Substitutions in a minibinder against bacterial FlgN

A phenylalanine on one helix of the bacterial FlgN protein stood out in the binding site, its ring surrounded by nonpolar side chains of a 72-residue minibinder. All structures and outcomes described here were computed, and none was tested by experiment.

Target sequence: MEQFFVGFETLAKLYGSLAEANMFFYRNHEDVDNFRNLIEQRAMVIEDTEVIFSELKSKFFDKFGEENITHANLIDFIYAVVEKIPETADYAKQVTDSLRELVETNKLVEKKVGSFQEKLKTEVGKVRQTSKSLTGYRQLETYGSCFINKIK

Starting binder sequence: MKTPAERAAERAERRRRERENGPPTAEEVKQDLREILEDDISPLTPEGAEEWREILAMLEAEERSEGEEADQ

That phenylalanine, target F35, met W52, I55, L56 and L59 on the binder's third helix. The binder's second helix lay against another patch, which included target I75, Y79, T96 and L99, and a loop joined these two helices. Each design was made from the current lead, initially the starting binder, and compared with it. All substitutions were in the binder.

S42→P left the binder a weaker one in the prediction. The loop serine had only grazed target F147 and I151, and the proline variant could not be placed on the target with confidence. Proline restricts the backbone and removes its amide hydrogen, so it may have disturbed the shape of the loop. It was not kept.

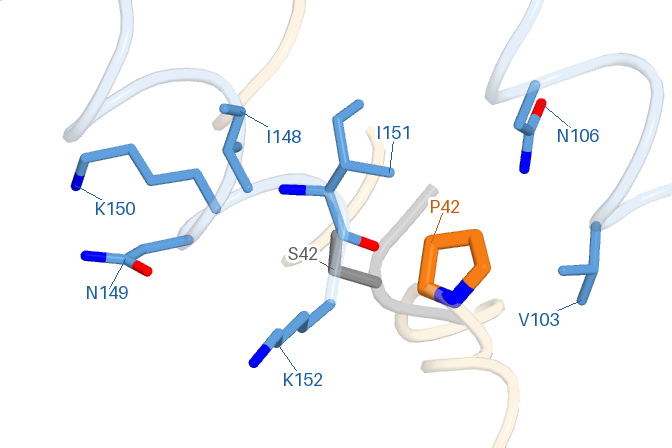
S42→P near target V103, N106 and I151, with the old side chain in gray, the new one in orange and target residues in blue. Each close-up shows one of several predicted models, with close polar atoms joined by dashes; the description keeps to bonds found in a majority of the models.

With A26→T, on the second helix, the computed outcome for binding was essentially no change. Alanine had made marginal contact with target V82, whereas the larger threonine rested against both V82 and P86. Binder V29 meanwhile lost contact with target A92, which may have offset the gain. The lead retained alanine.

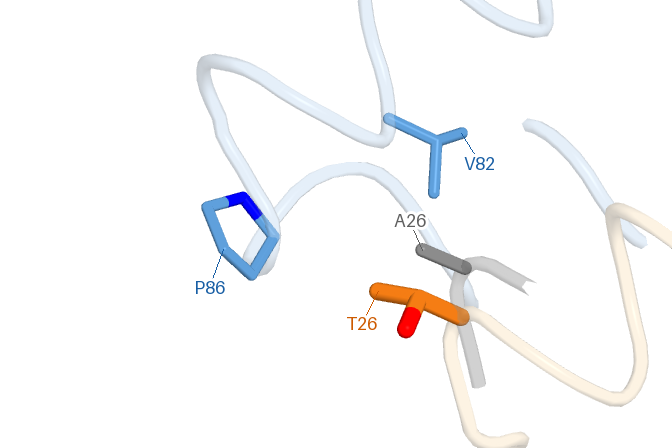
A26→T with target V82 and P86.

Swapping in arginine, V29→R, gave a weaker predicted binder. Valine on the second helix had fitted against target A89 and A92, and the variant had no reliable bound arrangement. A long, charged side chain was probably a poor match for a surface formed by two methyl groups, and valine stayed.

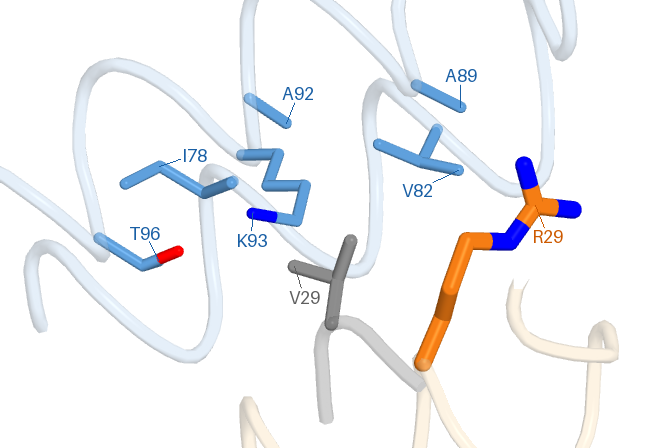
V29→R with target V82, A89, A92 and K93.

The D39→I/P43→L loop variant was predicted to perform on par with the current lead. I39 stayed against target V103 but gave up the aspartate's salt bridge to target K107, along with its unfavorable proximity to target E104. L43 leaned on target N106, where the proline had made a backbone hydrogen bond to target R42. Gains and losses appeared to balance, and neither substitution was adopted.

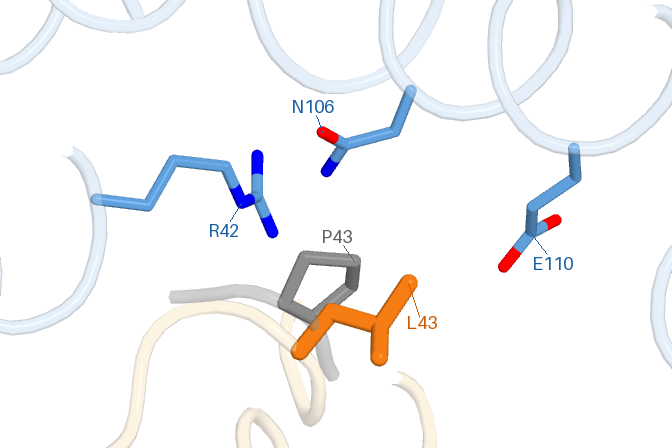
P43→L with target R42, N106 and E110.

Making K30→S/L33→W on the second helix compromised predicted binding. Binder K30 had lain along target Y79, and L33 had sat among target I75, I78, Y79 and T96. The model found no convincing placement for the variant. Tryptophan may have overfilled the leucine's space, or serine may have left the tyrosine uncovered, but the effects could not be separated. Both were discarded.

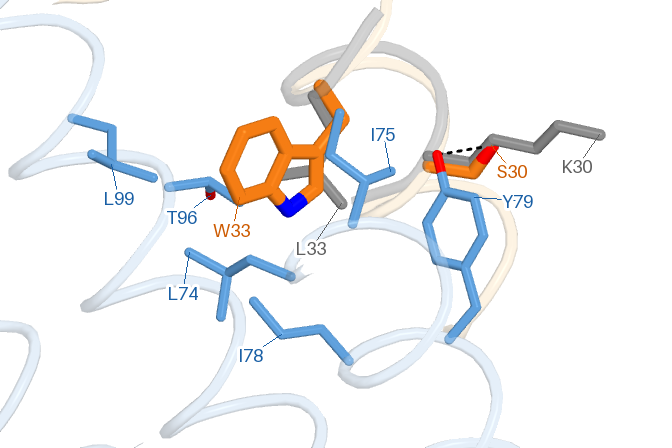
L33→W and K30→S with target I75, I78, Y79 and T96.

D40→E loosened the binder's modelled hold on the target. The loop aspartate had been close to the like charge of target E110, and the glutamate variant had no dependable position on the target. Lengthening the side chain while keeping its charge may have aggravated the repulsion. The lead was unchanged.

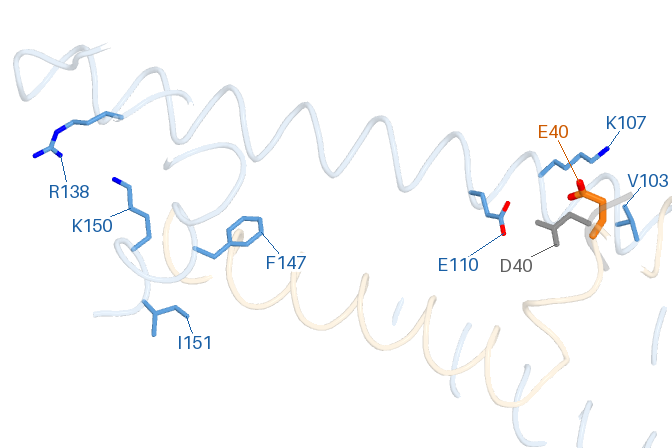
D40→E with target V103, K107 and E110.

K30→I/I55→Y left the binder with lower predicted affinity. The substitutions replaced the lysine against target Y79 and the third-helix isoleucine against target F35, and the resulting complex was too uncertain to yield contacts. Tyrosine may have crowded the phenylalanine, although the loss of the lysine could equally have been responsible. The pair was dropped.

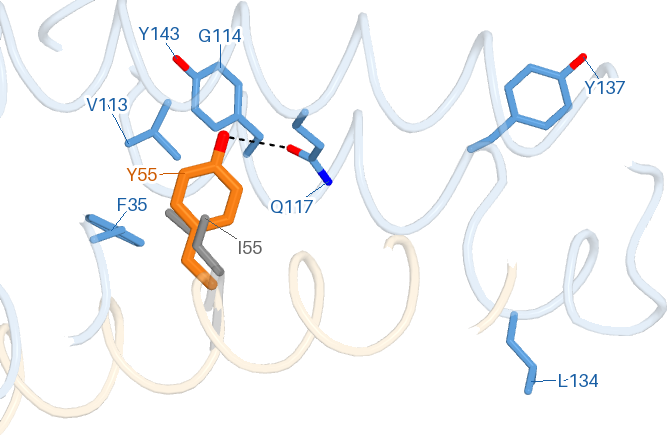
I55→Y with target F35, V113 and Q117.

For K30→W/I36→F/L59→P, the computed outcome was a steep decline. Binder K30 had contacted target Y79, I36 had contacted target T96, L99 and R100, and L59 had contacted target F35, F116 and Q117. No trustworthy complex emerged. Proline could have broken the third helix while two aromatic rings crowded the second, but no single cause was isolated, and none of the substitutions was kept.

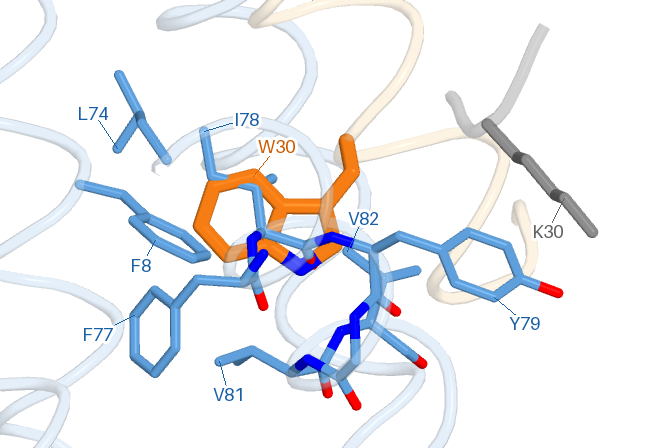
K30→W, with the variant laid onto the earlier design's pose, near target I78, Y79 and V82.

Introducing E47→I on the third helix produced a weaker predicted binder. The glutamate had made no persistent contact with the target, yet the variant's binding mode was uncertain. The contacts did not explain this result. Glutamate was retained.

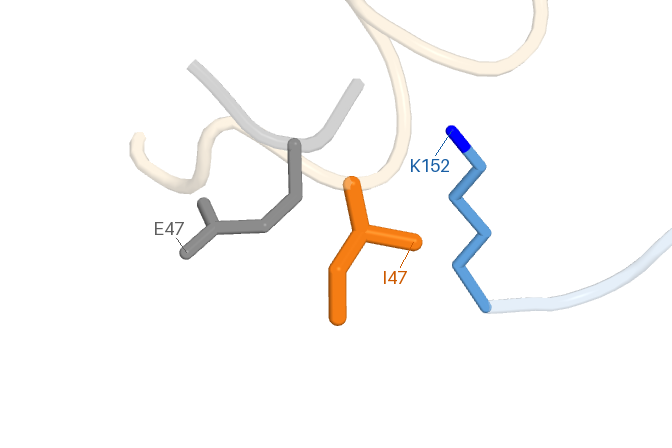
E47→I with target K152.

The P23→K/E66→L variant was predicted to perform better than the current lead. Loop position 23 had no lasting target contact with either side chain. Near the end of the third helix, E66 had faced the like charge of target E123, whereas leucine packed against E123, V124 and V127. Binder E69 also gained a salt bridge to target R128. Exchanging repulsion for nonpolar contact was the likeliest explanation, although the leucine was not tried alone. This design became the lead.

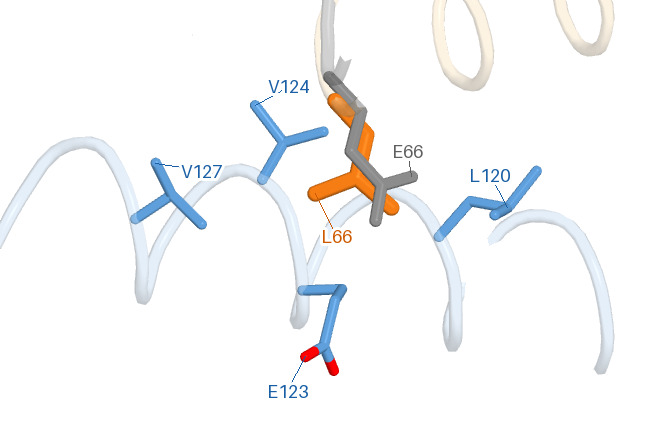
E66→L with target L120, E123, V124 and V127.

With L56→Y in place, predicted binding was severely compromised. Tyrosine on the third helix kept the leucine's contacts with target F35, R36 and I39 and also reached V32, but the salt bridge between binder E60 and target R36 disappeared. The larger ring may have displaced the arginine, a cost that the added contact did not repay. Leucine stayed.

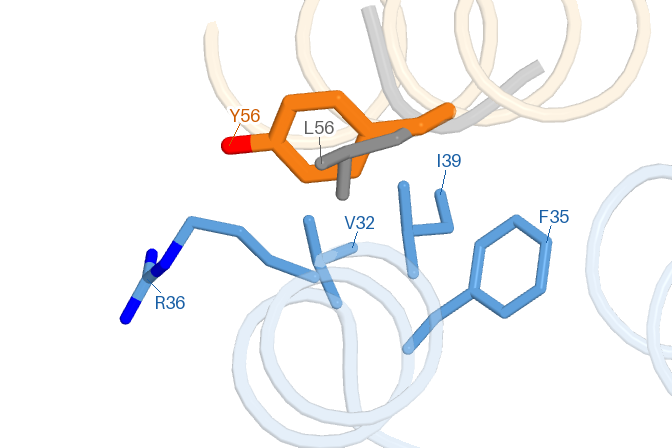
L56→Y with target V32, F35, R36 and I39.

L66→W/E69→Y made the modelled hold on the target much looser. Binder L66 had covered target E123, V124 and V127, while E69 had rested on target V127 and paired with R128. The variant could not be positioned reliably. Tyrosine could not reproduce the salt bridge, and tryptophan may have been too bulky for the leucine's site. The lead kept both residues.

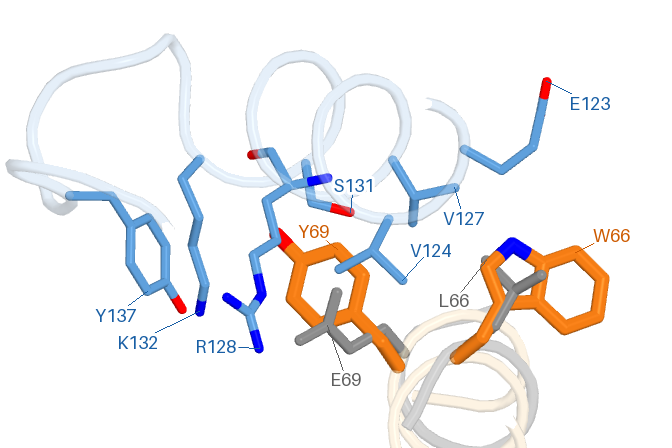
E69→Y and L66→W with target E123, V124, V127 and R128.

I41→V, in the loop, left a weaker binder by prediction. Isoleucine had brushed target I75 and V103, and valine brushed only V103. Elsewhere, binder P46 lost contact with target E50, binder R14 approached the like charge of target K93, and binder S65 gained contact with target V124. These scattered shifts gave no clear explanation, and the substitution was not adopted.

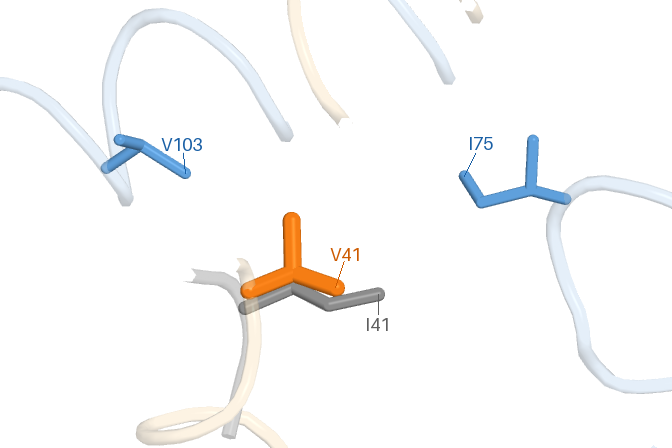
I41→V with target I75 and V103.

For the loop substitutions E38→G/D40→G/L44→I, the computed outcome was an improvement. Neither glycine contacted the target steadily, but the acid at position 40 no longer faced target E110. Position 44 moved from target L102 to Y15, L74 and L99, and binder A26 settled against target Y79 and V82. Reduced repulsion, a more flexible loop and new nonpolar packing could each have contributed. All three substitutions were carried forward in a new lead.

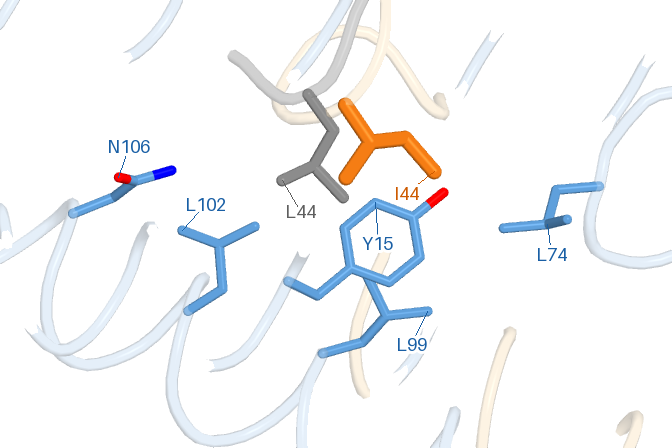
L44→I with target Y15, L74, L99 and L102.

Swapping in phenylalanine, L37→F, weakened predicted binding. Leucine on the second helix had contacted target I75, and the ring extended to L99 and V103 as well. Binder I36, however, lost its contact with target L99, while binder I44 gained one with L102. The ring seemed to compete with its neighbor for the same surface, and it was not kept.

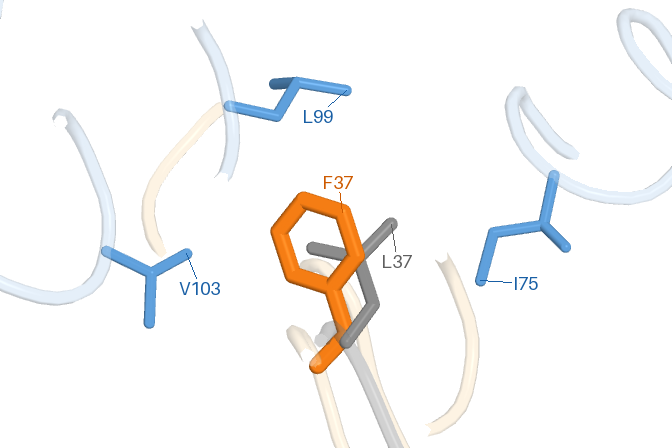
L37→F with target I75, L99 and V103.

The L37→V/P43→V/W52→E variant was predicted to perform far worse than the current lead. V37 remained against target I75, and V43 packed on target L102 and N106, where the proline had made only glancing contacts nearby. Binder W52 had spanned target F35, L38, I39, R42, N106, V109 and E110 and donated a hydrogen bond to E110. Glutamate kept only the contact with I39 and formed a salt bridge to R42. Loss of the indole was the most plausible cause, though it was not isolated, and new salt bridges from binder D32 and D39 did not compensate. The design was set aside.

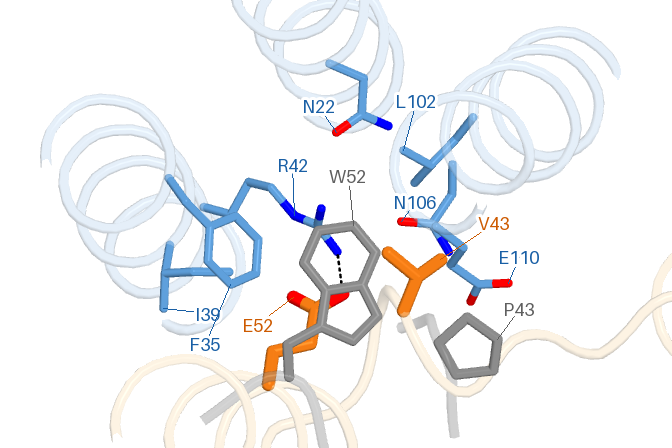
W52→E and P43→V with target F35, I39, R42, L102, N106 and E110.

P46→N, on the third helix, left predicted binding about the same. Proline had rested on target I46 and E50. Asparagine stayed against I46 and made a backbone hydrogen bond to E50, apparently an even exchange. The lead retained proline.

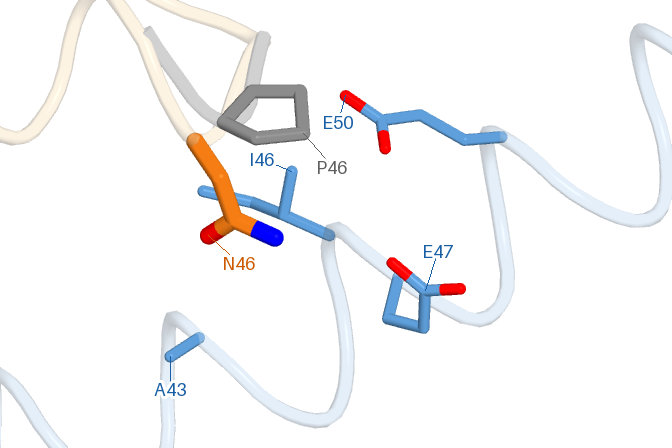
P46→N with target I46 and E50.

I41→G tightened the binder's modelled hold on the target. Isoleucine had packed on target I75 in this lead, whereas glycine made only light contact with N73, L74 and I75. Binder L37 gained target L99, and binder P43 took over the contacts with target Y15 and L99 from I44. Glycine may have let the loop settle differently, a freedom that the branched valine tried in an earlier lead would not have offered. The substitution was kept.

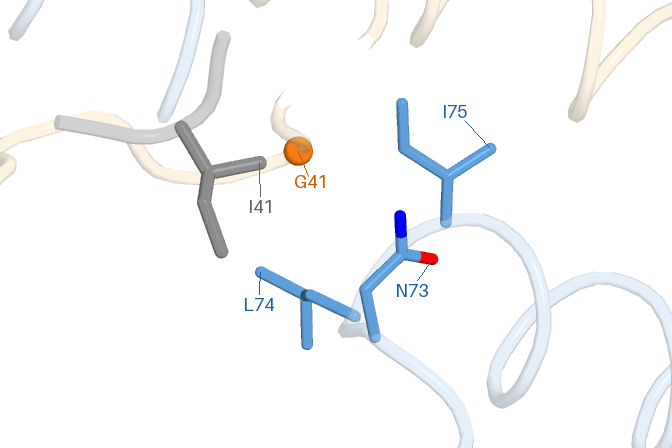
I41→G with target N73, L74 and I75.

This design was the best overall. It carried P23→K/E38→G/D40→G/I41→G/L44→I/E66→L, had a confidently modelled interface, and was predicted to bind far better than the starting binder.

Final binder sequence: MKTPAERAAERAERRRRERENGKPTAEEVKQDLREILGDGGSPITPEGAEEWREILAMLEAEERSLGEEADQ

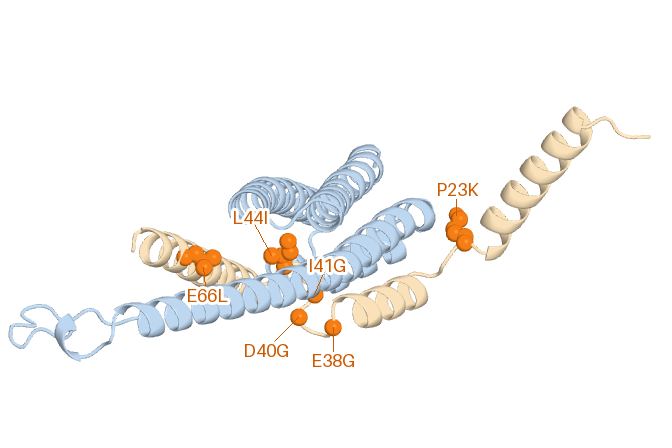
The whole final complex, with the target in pale blue, the binder in pale orange and the side chains that differ from the start as orange spheres.

Around target F35, the predictions favored the original third-helix residues: W52, with its broad packing and hydrogen bond to target E110, and the aliphatic I55, L56 and L59. Farther along, they favored leucine at binder position 66 against target E123, V124 and V127, with E60 and E69 supplying salt bridges to target R36 and R128. On the second helix, small to medium aliphatic residues suited the target surface, with V29 against A92, L33 against I75, I78 and T96, and I36 and L37 against L99. Binder K30 covered target Y79 and paired with D76; every design that replaced it had weaker predicted binding, though always alongside other substitutions.

In the loop, the predictions favored glycine at binder positions 38, 40 and 41, with only the last isolated as beneficial. In that setting, P43 lay against target Y15, L99 and L102 and made a backbone hydrogen bond to N106, while I44 lay against target R42 and I46. The predictions argued against acids facing target E110 or E123, arginine at binder position 29, proline at 42 or within the third helix at 59, and isoleucine at 47. They also disfavored aromatic rings in place of well-fitted aliphatic side chains, most clearly at positions 37 and 56, where the larger residue touched more of the target but a neighbor lost an interaction.